# Reshaping a minibinder's interface with a bacterial collagen-like protein

The target is a collagen-like protein from the Rhizobium/Agrobacterium group: MAKKIPDAGPLTGSEGAIVIQDGKAVKTDVQSIANKAQTIKGDPGKDGKDGAPGAPGAAGKDGAAGKDGLPGKDGLQGVQGVAGKDGSPGVAGKDGTPGAAGPPKRIERFSGSTTSTGIATISFSPAFEATPDIDVIEDWSNEQMITGKVVSGSGTKAGCQVQVMVSRGTLLLTTGPFQKAGAGVSITVRAIGN

The starting design is a 90-residue helical minibinder: MERFYEKLDRFLEEFFREMFPDYESNDEEQLSLLKRLFRHWIERTSEDFENISEEEFVRLSMRFLSFFTGGVDEKEVREAILELYRELFQ

Predicted structure:
């Protein structure tokens, strides 16, 4: 019987892992997976808004006053000068800066234990912004293999339910290779989201 | 690589049918789960999947199948796995 694998503590990034690449199983490490998940970023932020149009130019200066009339009788007041020209339109505002890239996705594991019905309720803390992708992680470390399925429709941004199944040990007298777990069975899911 | 996984799936179907002649899967979902788990087991436990030795493949596959083969002679399980290995890697 294989030795039980203990639960991990906080990951450092140097831990080993096996992934499928181009249909082949290959070795990698937790840091490489985290780096790749970070490059699978959320949507870029929206571009900034264009700057406002420039202000109108200043009004032209008033025309010069008319000259005084000749001596003798008071002369007529000179005509008012021509109004100045309107200023040029202001320069267009500068374009806004592009928005920042979205944050990297969270990849976290959460666990729960079954009740007598074989269902485990799993809470995500802190909650995700929307319902994450949820994958059940099988456990091979015991005499029975432990797996399960997310109960249809139970996933939310704050948790899910898993119907936990265990291997039967034999297919003799069987309706299938698995049976529902009893109470107190622990199951872990991987949740991927924001 | 599709042929590799197709051979694994076929192996599971034929193996259980041969070893448990009264076995009937009434739940295609459970059979699909079993096939997926076998693929994951081999992929997760092998250090170099494409170059896995016969001895290592047999040892790992015997471990997985032991979850389901109570009451079956281990020699028969081993011989079936050896035949699978030769089919997969030749």
């Amino acid at each position: 019987m294989a030795k039980k694998i203990p639960d991990a503590g906080p990951l450092t990034g140097s831990e080993g892992a096996i992934v499928i690449q181009d249909g082949k199983a290959v070795k990698t490490d937790v840091q490489s997976i985290a780096n790749k998940a970070q490059t699978i970023k959320g949507d870029p932020g929206k571009d900034g808004k264009d700057g406002a149009p420039g202000a109108p130019g200043a009004a032209g200066k008033d025309g010069a006053a008319g000259k005084d009339g000749l001596p003798g009788k008071d002369g007529l007041q000179g005509v008012q000068g021509v109004a100045g020209k309107d200023g040029s339109p202001g320069v267009a505002g500068k374009d806004g800066t592009p928005g920042a890239a979205g944050p990297p996705k969270r990849i976290e594991r959460f666990s729960g234990s079954t009740t007598s019905t074989g269902i485990a309720t799993i809470s995500f803390s802190p909650a995700f912004e929307a319902t994450p992708d949820i994958d059940v992680i099988e456990d091979w470390s015991n005499e029975q293999m432990i797996t399960g399925k997310v109960v249809s429709g139970s996933g939310t941004k704050a948790g899910c339910q898993v119907q936990v199944m265990v291997s039967r040990g034999t297919l003799l007298l069987t309706t299938g290779p698995f049976q529902k777990a009893g109470a107190g069975v622990s199951i872990t899911v991987r949740a991927i989201g924001n | 690589m599709e042929r590799f996984y197709e051979k694994l799936d076929r192996f599971l179907e034929e193996f259980f049918r041969e070893m448990f002649p009264d076995y009937e899967s009434n739940d295609e979902e459970q059979l699909s789960l079993l096939k997926r788990l076998f693929r994951h087991w081999i992929e997760r436990t092998s250090e170099d999947f494409e170059n896995i030795s016969e001895e290592e493949f047999v040892r790992l596959s015997m471990r997985f199948l032991s979850f389901f083969t109570g009451g079956v002679d281990e020699k028969e399980v081993r011989e079936a796995i050896l035949e699978l290995y030769r089919e997969l890697f030749q």

The site combines strands and loops. Target W140, M145, P177 and F178 offer a hydrophobic surface to the binder's second and third helices, with acidic E138 alongside. A target loop including G169 and L171 provides backbone hydrogen bonds and further packing. Every structure and binding outcome here is computed, and none comes from a measurement.

Each variant is compared with the template, the best design so far.

## 1. M1L, Q30F, L33M and L37I

Engineered into the starting template, these substitutions are predicted to loosen binding. Binder Q30, L33 and L37 line helix 2 and all touch target F178, with Q30 also hydrogen-bonding to its backbone. Phenylalanine's side chain cannot make that bond, a possible cost, though the variant has no reliable modelled placement.

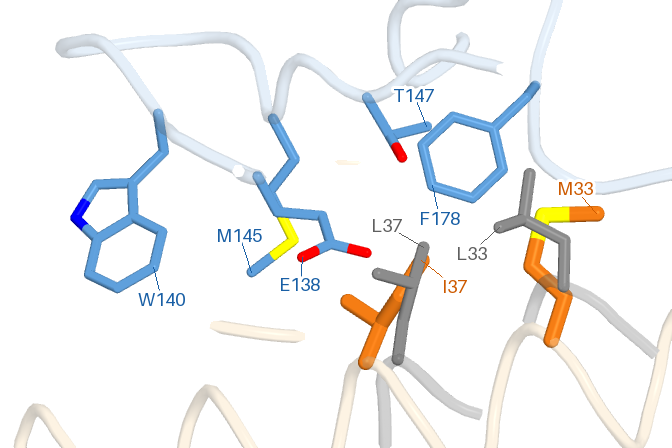
L37I and L33M near target E138, W140, M145 and F178, with old side chains gray, new ones orange and target residues blue. In every panel, a dashed line is a polar contact in that particular model; a bond that most other predictions lack is treated as absent in the text.

## 2. M1Y and E24Y

The binder bearing M1Y and E24Y is predicted to stick less well than the template. Both are loop positions: M1 makes no lasting contact, and E24 only grazes target T174 and T175. The variant's placement is uncertain, and these sparse contacts do not explain the decline.

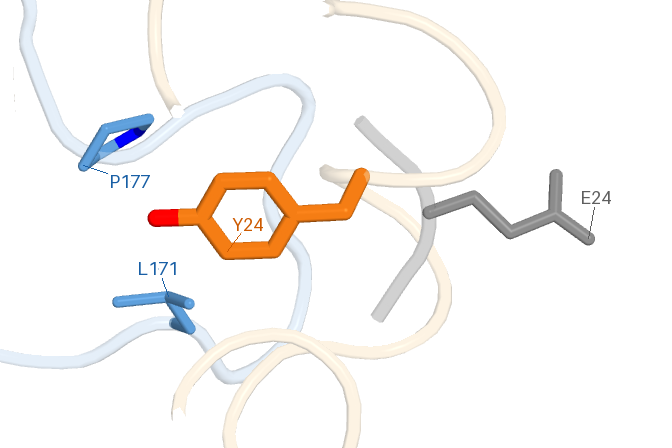
E24Y overlaid on the template's pose, with target L171 and P177.

## 3. Y23H and F67L

With Y23H and F67L, binding is expected to decrease. Binder loop residue Y23 rests against target L171 and G176, while F67 on helix 3 covers target W140, E143, Q144 and M145. Smaller side chains may fill these spaces poorly, but no dependable pose is available to check.

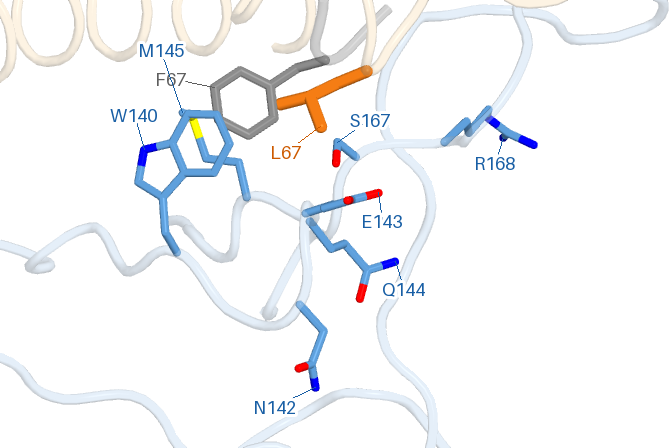
F67L beside target W140, E143, Q144 and M145.

## 4. E43N, E47Q, F67M and F68L

Built into the template, these substitutions weaken predicted binding. Binder E43 and E47 have no stable target partners, whereas F68 extends the aromatic surface of F67 onto target S167, P177 and F178. Losing both rings is a plausible cause, although the new complex cannot be modelled with confidence.

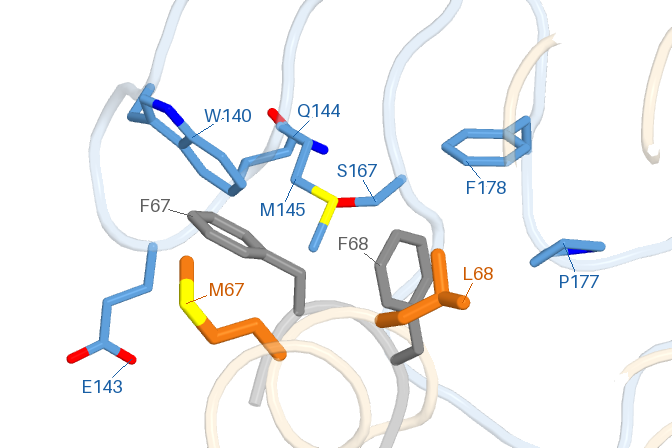
F67M and F68L among target W140, M145, S167, P177 and F178.

## 5. H40K and F67Y

The binder bearing H40K and F67Y is predicted to stick better than the template. On helix 2, H40's hydrogen bond to target E138 becomes a salt bridge from the longer, positively charged lysine. Binder Y67 keeps the ring packing and adds hydrogen bonds to the backbone of target W140 and N142, as its hydroxyl allows.

The pose shifts, and either substitution could supply the gain. Both are carried into the new template.

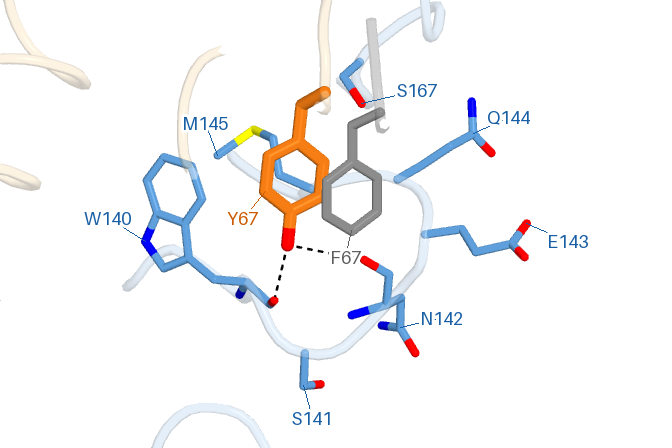
F67Y beside target W140, N142, E143 and M145.

## 6. Q30A and Y67Q

Once Q30A and Y67Q are introduced, binding is expected to fall. Alanine lacks the amide with which binder Q30 reaches the backbone of target F178. Glutamine at 67 can hydrogen-bond but has no ring to lay against target W140 and M145. Either loss could matter, though the resulting pose is unreliable.

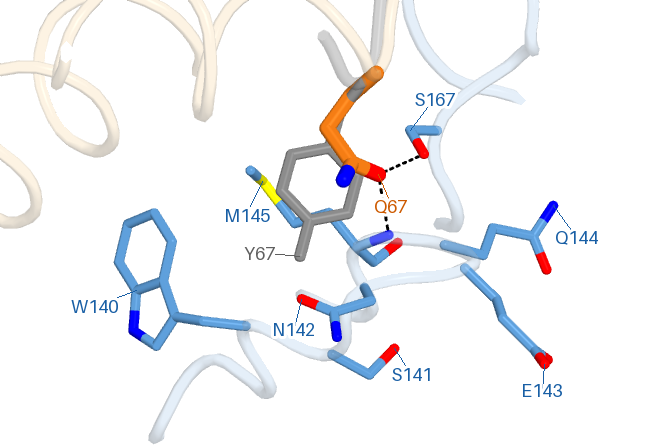
Y67Q near target W140, N142, Q144 and M145.

## 7. F16V and F64W

Engineered into the template, F16V and F64W loosen modelled binding. On helix 1, the short valine loses F16's contact with target L171. On helix 3, W64 meets target M145 in place of W140.

The binder shifts, its F20 and Y23 also leave target L171, and its Y67 loses a backbone bond to target G169. A poorer grip on this loop may outweigh new contacts with target P177.

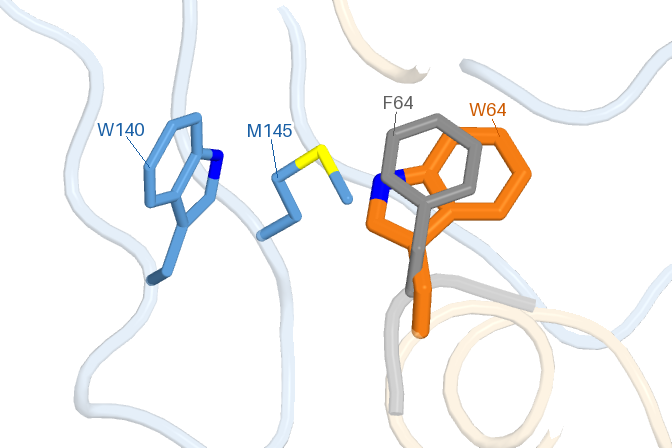
F64W with target W140 and M145.

## 8. W41Y and R63K

The binder carrying W41Y and R63K is predicted to hold the target less well. Y41 on helix 2 still touches target W140, and neither residue at binder position 63 makes a lasting contact here. The cost may be indirect: as the pose shifts, binder Y23, F64 and T69 lose contacts with target L171, W140 and G169, respectively.

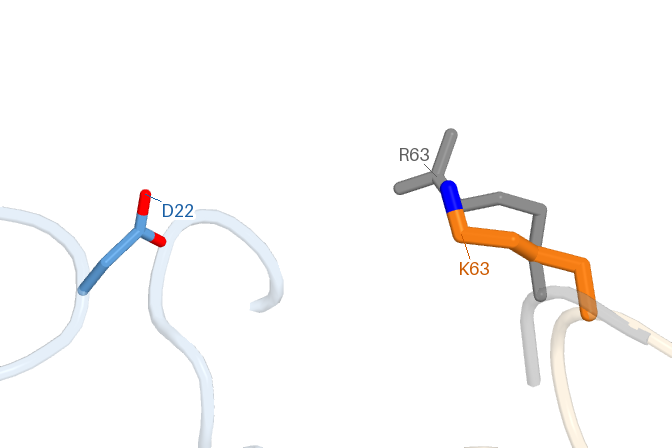
R63K shown with target D22.

## 9. Q30G, Y67W, F68N and G71R

With these substitutions, binding is expected to drop sharply. Glycine removes binder Q30's side chain from target P177 and F178 and may destabilize the helix. Asparagine takes a ring away from the same patch, tryptophan may crowd position 67, and arginine replaces a glycine that only brushed target L172. No trustworthy pose emerges to distinguish these possibilities.

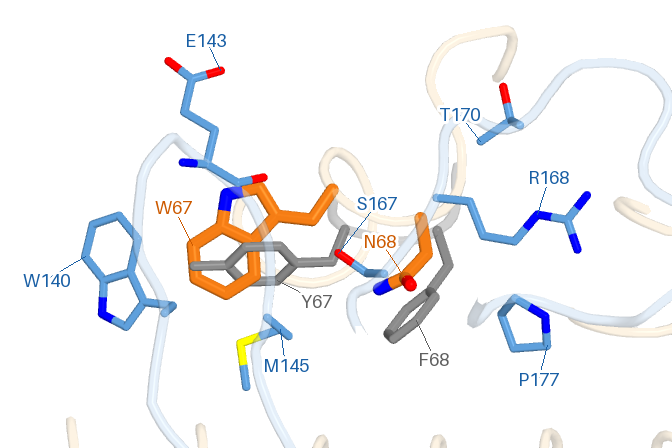
Y67W and F68N near target W140, M145, S167 and P177.

## 10. Q30N and R63E

Placed in the template, Q30N and R63E roughly preserve predicted binding. Binder N30 keeps the packing against target P177 and F178 and the bond to F178's backbone, and adds target G176. A shorter amide apparently suffices, with a shift in pose. Binder position 63 stays disengaged despite its reversed charge. The template is unchanged.

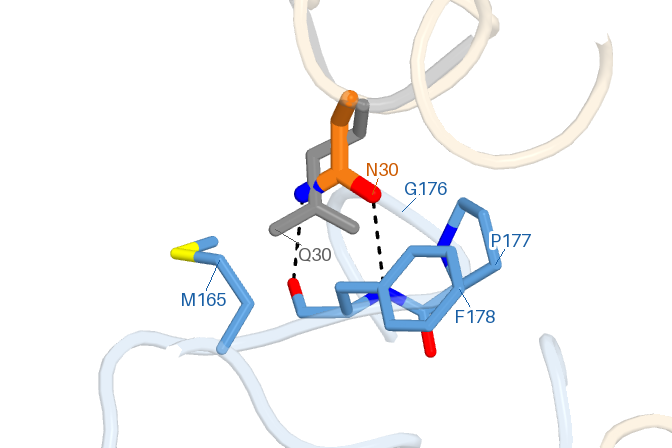
Q30N with target M165, G176, P177 and F178, the old binder overlaid on the new pose.

## 11. L37T and T45F

The binder bearing L37T and T45F is predicted to stick far better than the template. The smaller T37 keeps contact with target E138, M145 and T147 but gives up W140 and F178. Farther along helix 2, where T45 had no regular partner, F45 reaches target W140, L70 and P71.

The binder resettles, bringing its Y23 against target P177 and its L33 against target T147 and M165. Threonine may make room while phenylalanine extends the hydrophobic surface, but their contributions cannot be separated. This variant becomes the template.

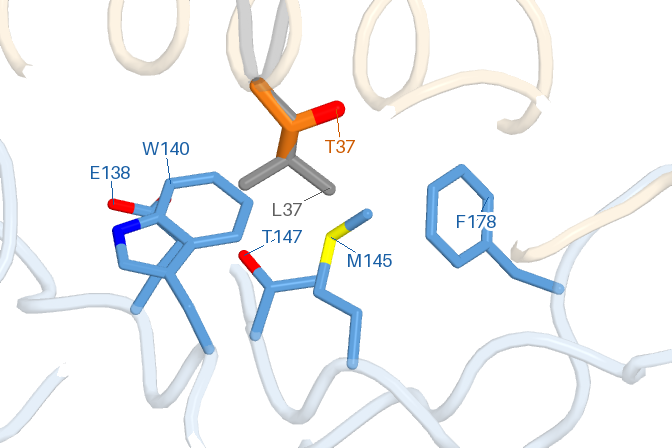
L37T with target E138, W140, M145, T147 and F178, the old binder overlaid on the new pose.

## 12. K40H and Y67F

Once K40H and Y67F restore the original residues, binding is expected to decrease. In the template, K40 forms salt bridges with target D135 and E138 and bonds to the backbone of V136, whereas histidine engages only E138. Binder F67 gains a bond to target S167 but loses the one to W140's backbone. This supports the value of the lysine and tyrosine as a pair.

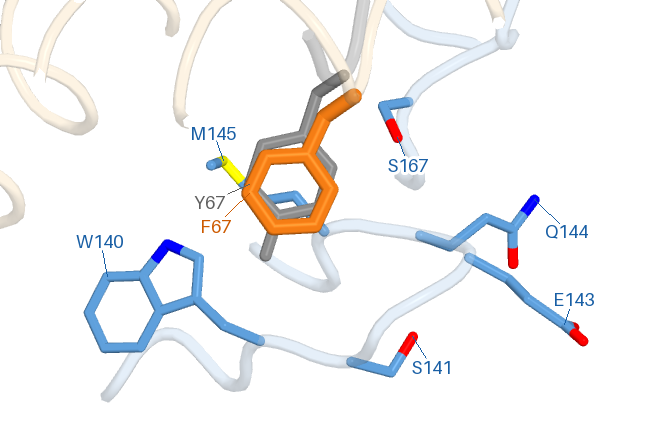
Y67F with target W140, M145 and S167, the old binder overlaid on the new pose.

## 13. M1S, S25G, W41F and G70K

Engineered into the template, these substitutions tighten predicted binding. Binder F41 keeps contact with target W140 using a smaller ring. In the loop after helix 3, K70 retains the backbone bond to target G169 and now lies against it, while a bond to target T170 disappears. Binder positions 1 and 25 make no persistent contact before or after.

A better ring fit or the added loop packing may help, though the contacts do not settle the cause. All four substitutions pass into the template.

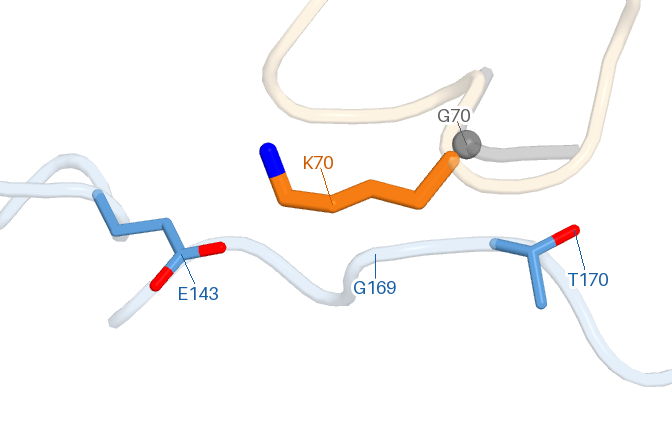
G70K near target E143, G169 and T170.

## 14. Q30T, K40H, F41W and Y67F

The binder with these substitutions is predicted to stick worse than the template. Its T30 touches only target P177, losing G176 and F178. The salt bridges of binder K40 and the bond from Y67 to target W140 also go. Binder W41 adds contact with target M145, and new hydrogen bonds form elsewhere, but these apparently do not compensate.

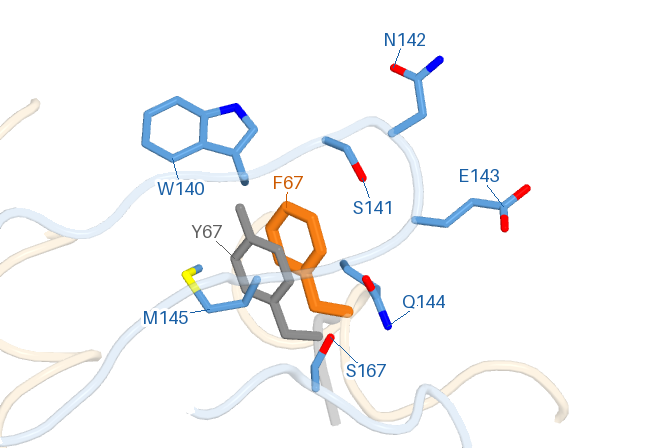
Y67F beside target W140, N142 and M145, with the old binder superimposed on the new pose.

## 15. Y23R, E29K, Y67F and F68I

With this set in place, binding is expected to decline. Binder R23 bonds to the backbone of target L171 and T174 but gives up tyrosine's packing along T175, G176 and P177. Binder I68 touches target L171 and P177, leaving M145, S167 and F178.

Binder F67 again lacks the hydroxyl, and K29 loses a faint contact with target K149. The new hydrogen bonds seem a poor exchange for broad aromatic packing.

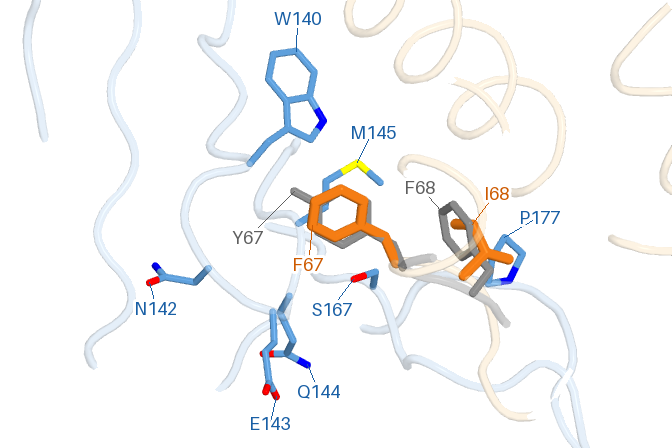
Y67F and F68I among target W140, M145, S167 and P177.

## 16. T37M, K40H, Y67F and K70G

Introduced together, these substitutions greatly loosen predicted binding. Binder M37 adds contact with target W140, but F67 loses it entirely. Binder H40 forms no salt bridges, and G70 keeps only its backbone bond to target G169.

The decline exceeds that of K40H and Y67F in an earlier template, so bulk at 37 or lost packing at 70 may add to the cost.

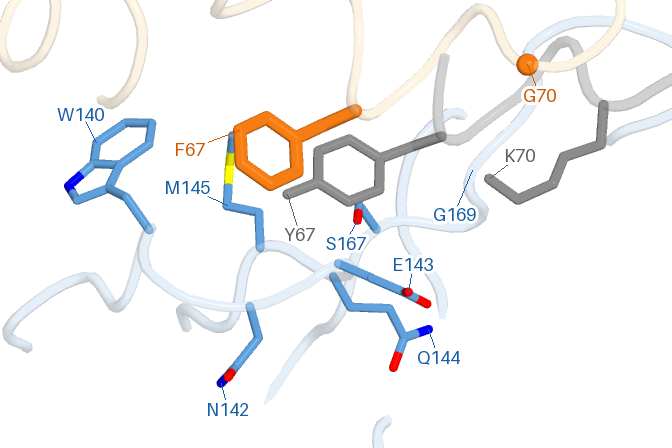
Y67F and K70G near target W140, E143, M145 and G169.

## The resulting design

Variant 13 is the best overall, with far better predicted binding than the start and a confidently modelled interface. It carries M1S, S25G, L37T, H40K, W41F, T45F, F67Y and G70K.

Its sequence is: SERFYEKLDRFLEEFFREMFPDYEGNDEEQLSLLKRTFRKFIERFSEDFENISEEEFVRLSMRFLSYFTKGVDEKEVREAILELYRELFQ

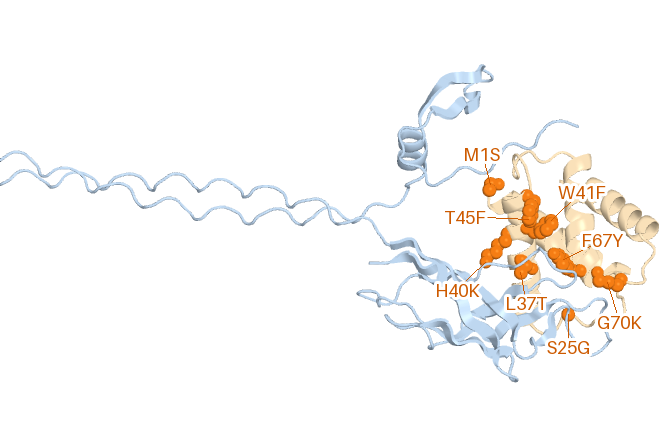
The whole final complex, with the target pale blue, the binder pale orange and side chains that differ from the start as orange spheres.

## What this target wants from a binder

The predictions favor aromatic rings around target W140 and M145, supplied by binder F41, F45, F64 and Y67, with F68 continuing onto target P177 and F178. Binder F16, F20 and Y23 cover target L171, while T69 and K70 pair with the backbone of target G169.

They also favor well-placed polar groups: lysine at binder position 40 for target D135 and E138, tyrosine at 67 for the backbone of target W140, and glutamine or asparagine at 30 for the backbone of target F178. The largest predicted gain pairs a compact threonine at 37 with phenylalanine at 45.

The models argue against removing rings at binder positions 16, 23, 67 and 68, dropping the amide at 30, or reverting 40 and 67 together. Even aromatic swaps such as F64W and W41Y appear in variants with weaker predicted binding. Because every variant changes several residues, these preferences are best supported as combinations.